How does a small protein hold on to a surface where oily side chains, charged groups and the exposed edge of a β-strand lie side by side? Each calls for a different partner, and all must be served from one compact fold. That is the problem posed by this site on a glyoxalase-like domain-containing protein from Actinomycetes.

The target sequence is: MRRTTARTRDRKARSVPSPIRTVTVDCEDPYTLALFWGAVVGSPISNEDQPGANEALVETPHGQPNILFLQVPEKKTVKNRLHFDLGPNSASRDEEVERVIALGATLYADFRTDDGMGFVVLADPEGNEFCIERSDAELAATPRDREVD

The starting design, a 66-residue minibinder, is: MEDTAEIVLRLLNATEREIKNAIMRASNEFRAENGDDFLAKMRMERIEDGGDTEYIIYLKFIKKEQ

A model of the two together, with the target as the first chain:
């Protein structure tokens, strides 16, 4: 029985998948939409962004892609083909729903249950749909019936 | 009076993600046929039977008032 005194890990060079650097939202009014989403995610927009600018950037909290708002001539006429799911981590889902509505969102669909499950669909100031799900704490504290054991 | 419509979904042993996906699919299909002038609401019943859980989901679409 022999033990090798050192093992060099044979690590072949490989490509890694490209990270999502930025989510770009095409919109009518980048400044107004960036103020809303910046308030939602807790990040100020750049002081260089001005009303009427053709783009605005929200620098999201650590570990998330930034959100870039880019002016386009087309209006939203159909449902989003891509939407955000928000997972609150310090507020309850219901507190976050109320906060985000107070920031300028509108209620699109209310899929909450009486026992605290489900989610809410809101629309941003340009009518883009997004979801608010249960917080991390609520998910951890409210196991489903099938999670027992 | 308000115009309303209801859709009933039945799911067996569904995870929370599967439940969310089914709700969203049904809501999106309803809105594609009927437009976005509706508020959607939901209630859900859970039926436990012999280690199985059946979810009965009632989606209600209420036309927004003018």

All structures here are computed, and every verdict on binding comes from assessing those models rather than from an experiment.

The binder's first helix lies across the target's Phe111 and Phe119, while its second strand pairs with the target's backbone at Asp110. Each round mutates the binder and is compared with the baseline, the best design up to that point.

What happens with Arg31Tyr, Ala40Tyr, Met42Tyr and Thr53Tyr together? Arg31 hydrogen-bonds to the target's Tyr108, Ala40 and Met42 pair with its Asp110 backbone and touch Phe111, and Thr53 has no stable contact. The design is predicted to bind far more weakly, and the model finds no reliable placement for it. So many large rings may crowd the interface, but none can be singled out.

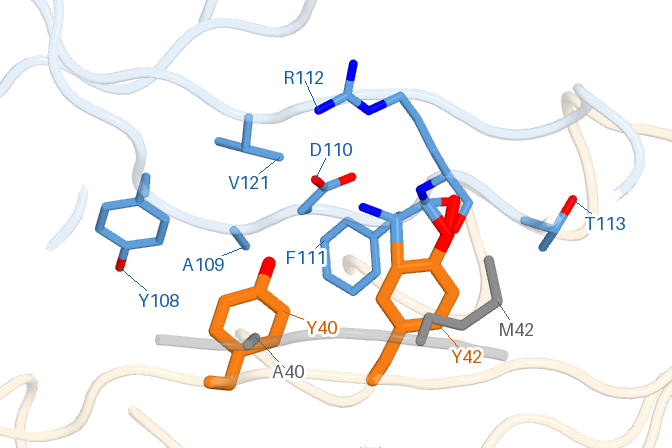
Met42Tyr and Ala40Tyr near target Tyr108 to Thr113 and Val121, with old side chains gray, new ones orange and target residues blue. Each close-up shows one of several predicted models, with close polar atoms joined by dashes; the text follows the consensus of the predictions, so the two can differ.

How do Ile23Val, Arg31Lys, Ala40Val and Glu48Leu fare? Ile23 rests on the target's Phe111 and Phe119, Arg31 holds its Tyr108, Ala40 meets its Ala109 and Phe111, and Glu48 has no steady partner. Predicted binding is essentially unchanged, so the baseline stays. Both valines keep the nonpolar contacts, but Lys31 only grazes the target and the backbone bonds to Asp110 disappear. Gains and losses may be cancelling.

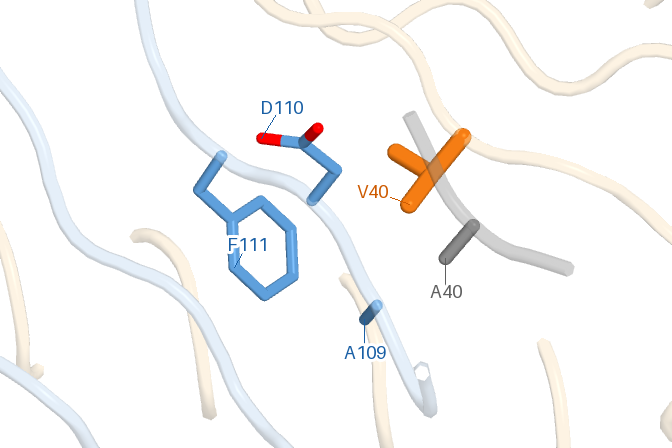
Ala40Val beside target Ala109, Asp110 and Phe111.

What does Ile23Val do alone, in the helix above the target's Phe111 and Phe119? This design is predicted to bind more tightly and becomes the baseline. Valine touches the same rings, so the contacts offer no explanation. Having one carbon fewer may let the helix settle more comfortably.

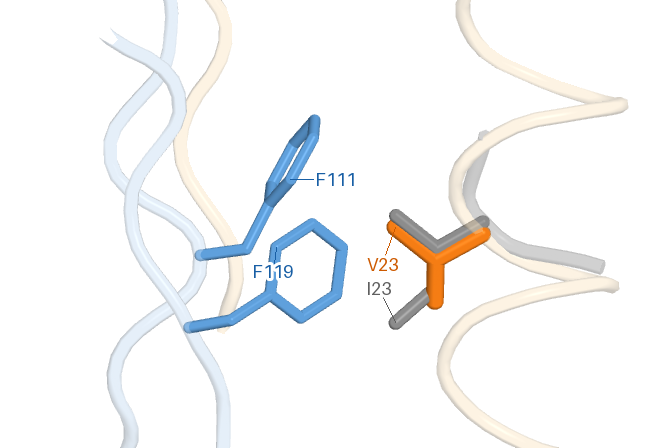
Ile23Val with target Phe111 and Phe119.

And Ala40Pro, where the binder's strand touches the target's Phe111 and bonds to its Asp110 backbone? Tighter binding is predicted, and the proline is carried forward. It packs against both Ala109 and Phe111 and keeps the backbone bond, which must use its carbonyl because proline has no amide hydrogen. A snug, rigid ring plausibly outweighs the hydrogen bonds that the binder's Arg31 and Asp36 lose at target Tyr108.

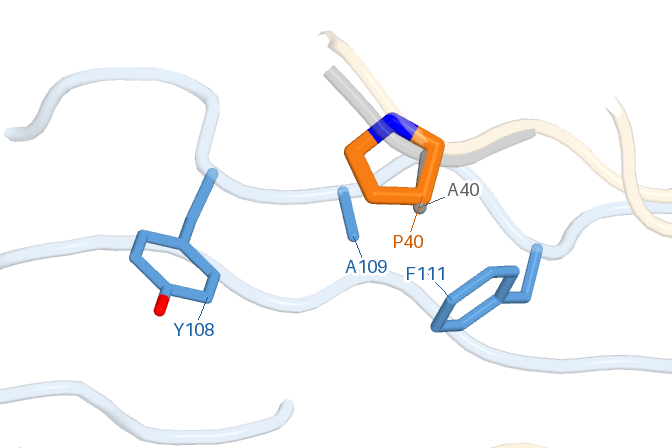
Ala40Pro with target Tyr108, Ala109 and Phe111.

What follows from Lys20Met, given that this helix lysine lies against the target's Phe119 and Cys131 and forms salt bridges with its Asp85 and Glu133? The mutant is predicted to bind more weakly. Methionine packs on target Gly118 and Phe119, but the salt bridges are gone. It seems to replace lysine's hydrocarbon stem while offering the acids nothing.

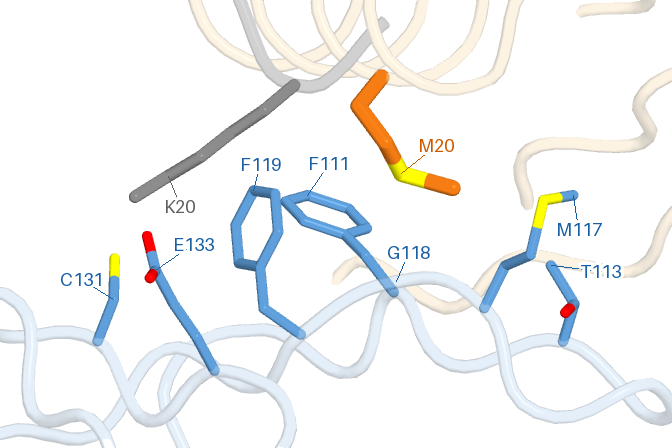
Lys20Met among target residues including Gly118, Phe119, Cys131 and Glu133.

What of Ser27Asp, Asn28Asp, Lys41Tyr and Gly51Asp? In the helix, Ser27 touches the target's Phe111 and Asn28 its Lys79; strand residue Lys41 just brushes its Asp110 and Phe111, and loop residue Gly51 has no regular contact. The combination is predicted to bind more tightly, making it the new baseline. Asp27 stays on Phe111, Asp28 adds a salt bridge to Lys79, Tyr41 packs against Asp110, and Arg31 regains its bond to the target's Tyr108 backbone. The charge pair and the ring are both plausible contributors, though this round cannot separate them.

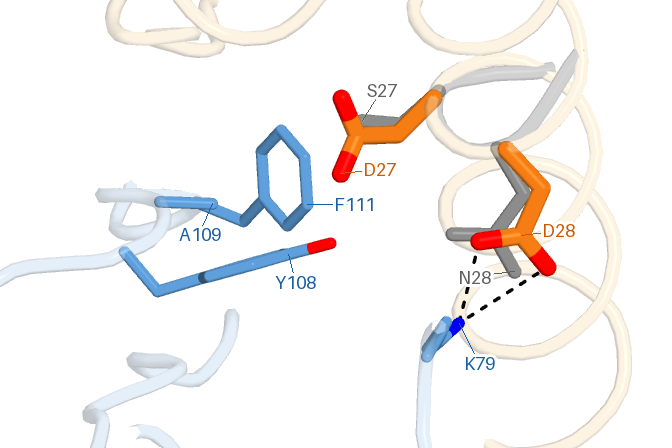
Ser27Asp and Asn28Asp with target Lys79, Tyr108, Ala109 and Phe111.

What does Tyr41Asp do to the spot where the ring lies against the target's Asp110? Predicted binding becomes much weaker. Asp41 makes no lasting contact, and the binder also loses Pro40's backbone bond and Leu39's contact with target Leu107. Losing the ring and facing a like charge could both loosen the strand.

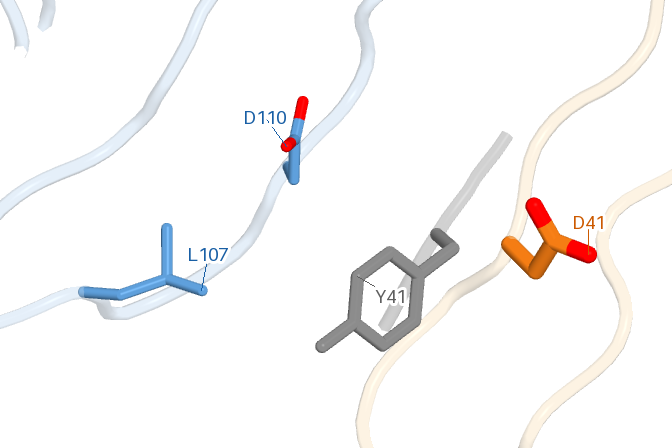
Tyr41Asp with target Leu107 and Asp110.

How does the binder respond to Lys20Met, Arg31Tyr, Tyr41Phe and Arg43Ser? The old residues respectively bridge the target's Asp85 and Glu133, bond to its Tyr108, cover its Asp110 and skim its Thr113. This variant is predicted to bind far more weakly. The binder shifts position, Met20 forms no salt bridges, and Tyr31 leaves Tyr108 for target Lys79, although Phe41 still reaches Asp110. Lys20Met is already costly alone, and the other mutations' shares are unknown.

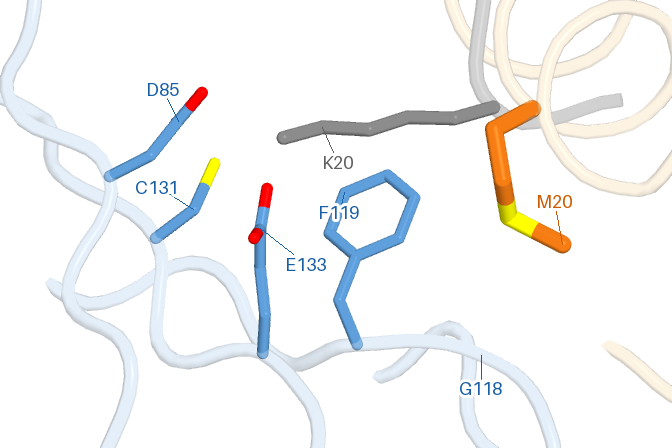
Lys20Met with target Asp85, Gly118, Phe119, Cys131 and Glu133.

Where do Met1Ser, Asp27Ser, Pro40Gly and Glu48Asp lead? Asp27 and Pro40 both touch the target's Phe111, the proline also meets its Ala109, and the other two have no consistent partner. The prediction is for weaker binding. Ser27 keeps its contact, while Gly40 keeps the backbone bond but none of the packing. That missing ring is a reasonable suspect, though it is not tested alone.

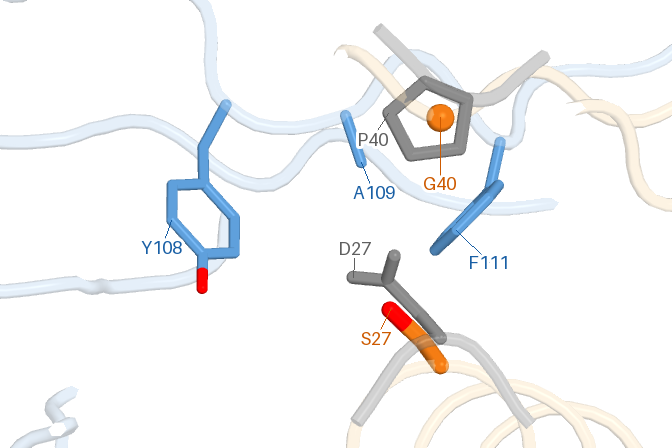
Pro40Gly and Asp27Ser with target Tyr108, Ala109 and Phe111.

What is the effect of Met42Leu, at a strand position that bonds to the target's Asp110 backbone and lies on its Phe111 and Thr113? Leucine is predicted to bind more weakly. The same contacts remain, leaving the cause unclear. Perhaps unbranched, flexible methionine follows this surface more closely.

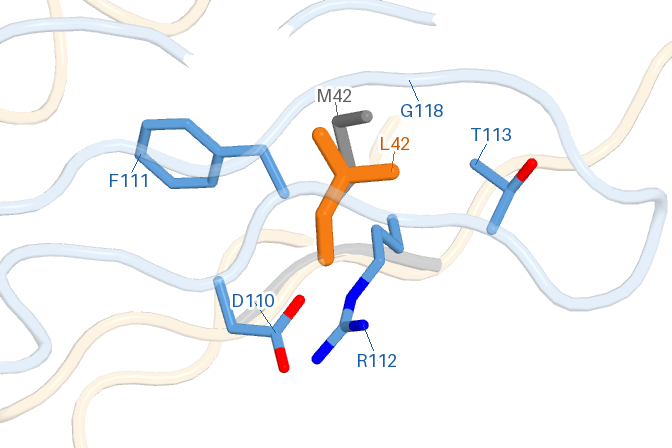
Met42Leu with target Asp110 to Thr113 and Gly118.

How about Asp28Tyr, at the helix residue that pairs with the target's Lys79? Binding is weaker in the prediction. Tyrosine still touches the lysine but cannot form the salt bridge, which suggests that the negative charge matters more than contact alone.

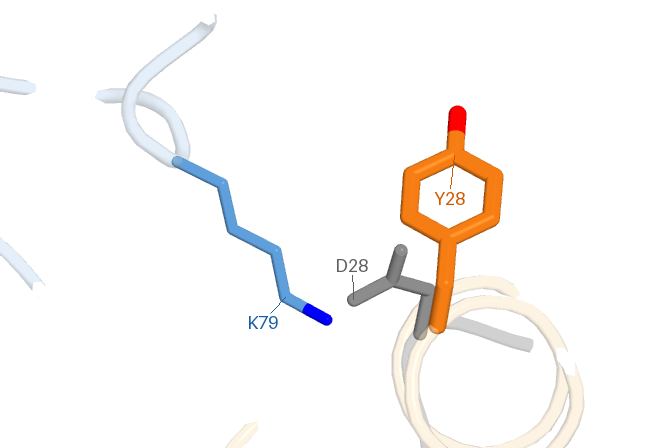
Asp28Tyr beside target Lys79.

What comes of Met42Phe, which puts a ring where methionine spans the target's Phe111 and Thr113? The design is predicted to bind much more weakly. Phe42 touches both, yet the backbone bonds from binder positions 40 and 42 to target Asp110 vanish, as does Tyr41's packing. The stiff ring probably props the strands apart.

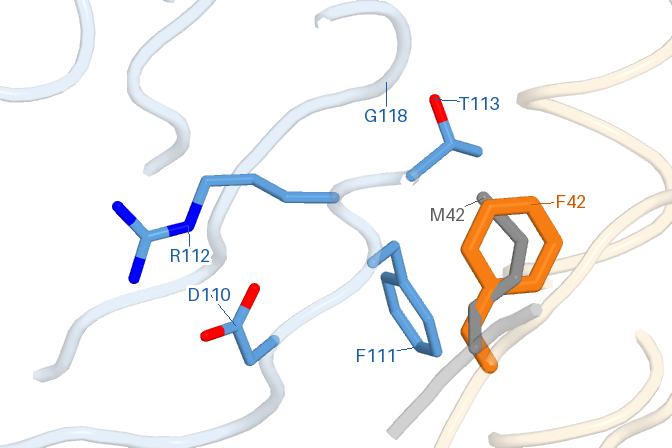
Met42Phe with target Asp110 to Thr113 and Gly118.

How does Tyr41Arg compare, with a positive charge replacing the ring on the target's Asp110? It is predicted to bind far more weakly, even though arginine forms a salt bridge with that aspartate. Since both charges fare badly here, tyrosine's broad face appears to be what counts. An exposed salt bridge often gains little, because water already satisfies both partners.

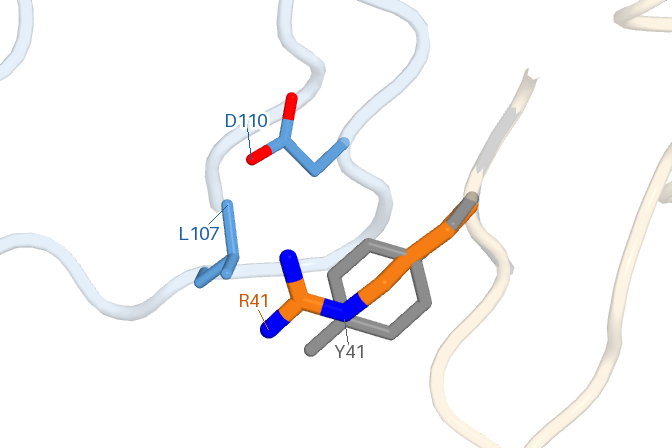
Tyr41Arg with target Leu107 and Asp110.

What does Pro40Tyr bring to the proline's seat on the target's Ala109 and Phe111? Much weaker binding is predicted. Tyrosine touches the same residues, but both strand positions lose their backbone bonds to target Asp110, and Tyr41 comes away too. The ring seems too bulky to let the strands pair.

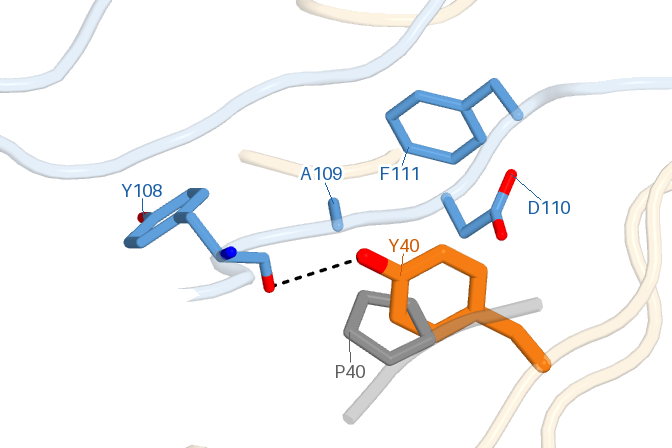
Pro40Tyr with target Tyr108 to Phe111.

And Pro40Lys, a long, flexible residue over the same Ala109 and Phe111 of the target? It is predicted to bind far more weakly. Lysine preserves the packing and backbone bond and adds a hydrogen bond to target Tyr108, but the binder's Arg31 loses its whole hold on that tyrosine. The newcomer apparently displaces a better partner.

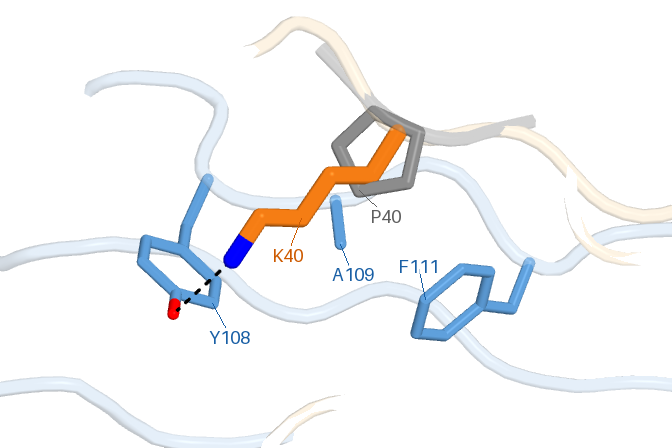
Pro40Lys with target Tyr108, Ala109 and Phe111.

What happens with Leu59Phe, where the binder's third strand reaches the target's Phe111? Predicted binding weakens sharply. Phe59 still touches Phe111, and no lost contact accounts for the drop. The larger ring may fit poorly among the binder's other side chains gathered there.

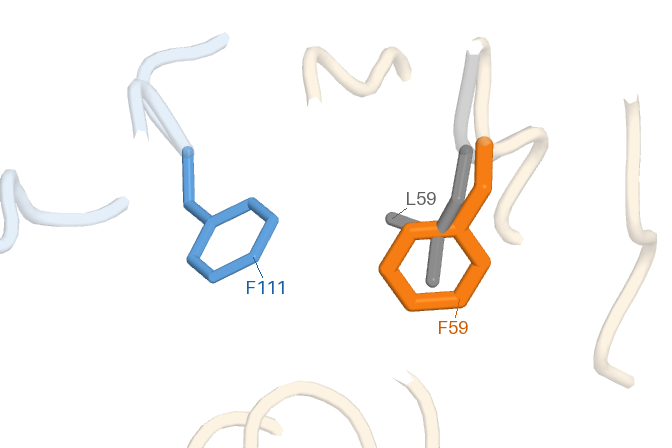
Leu59Phe beside target Phe111.

What about Arg31Val, at the helix residue that lies along the target's Tyr108 and hydrogen-bonds to its backbone and side chain? The mutant is predicted to bind much more weakly. Valine scarcely reaches the tyrosine, and its side chain cannot form hydrogen bonds. A new bond from the binder's Arg46 to the target's Arg146 backbone evidently does not compensate.

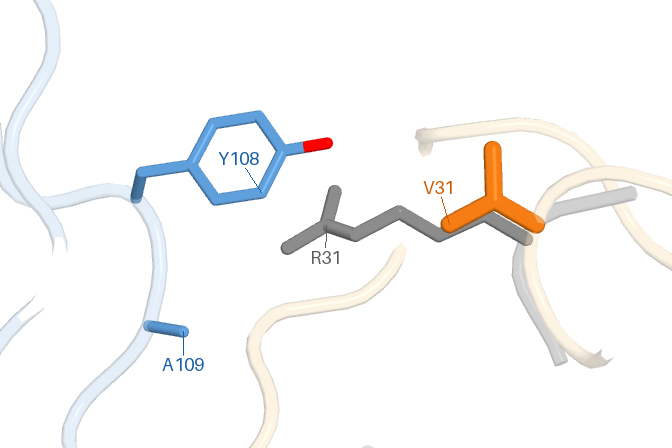
Arg31Val with target Tyr108 and Ala109.

How do Met24Gln, Asp27Asn, Leu39Ala and Pro40Ala work out? Met24 covers the target's Phe111, Phe119 and Val121, Asp27 touches its Phe111, Leu39 its Leu107, and Pro40 its Ala109 and Phe111. Together they are predicted to bind far more weakly. Gln24 retains only Phe119 and Ala39 loses Leu107, while Asn27 holds its contact and Ala40 adds a backbone bond to target Tyr108. Reduced nonpolar packing is a likely cause, though no single mutation can be blamed.

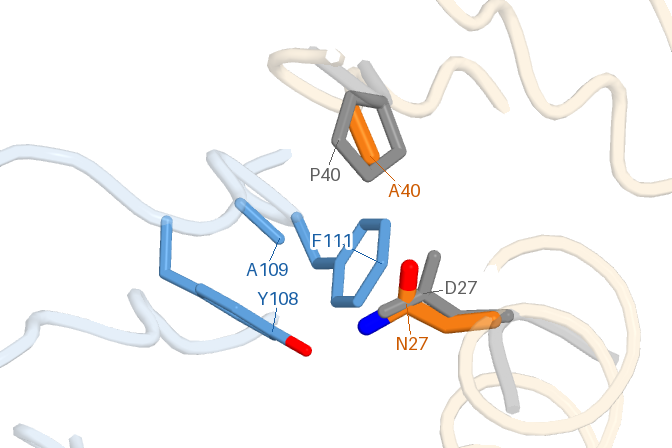
Pro40Ala and Asp27Asn with target Tyr108, Ala109 and Phe111.

The best design overall is the baseline from round six, carrying Ile23Val, Ser27Asp, Asn28Asp, Ala40Pro, Lys41Tyr and Gly51Asp. It is predicted to bind far more tightly than the starting design, and its interface is modelled with confidence.

Its sequence is: MEDTAEIVLRLLNATEREIKNAVMRADDEFRAENGDDFLPYMRMERIEDGDDTEYIIYLKFIKKEQ

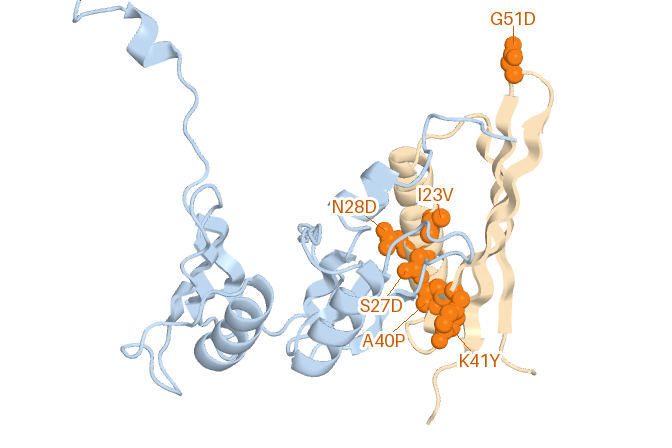
The final complex, with the target pale blue, the binder pale orange and the side chains that differ from the start as orange spheres.

What, then, does this target want? The predictions favor a closely fitted nonpolar cover for its Phe111, supplied by the binder's Val23, Met24, Pro40, Met42 and Leu59, with Met24 extending to target Phe119 and Val121. They favor keeping the strand paired with the target's Asp110 backbone, using compact proline at binder position 40, tyrosine at 41 and flexible methionine at 42.

Around that core, the models prefer specific polar partners: Lys20 for the target's Asp85 and Glu133, Asp28 for its Lys79, and Arg31 for its Tyr108. The binder's Glu16 also pairs with target Arg134, though it is never varied. The predictions argue against aromatic rings at binder positions 40, 42 and 59, a long side chain at 40, either charge in place of Tyr41, and uncharged replacements at 20, 28 and 31.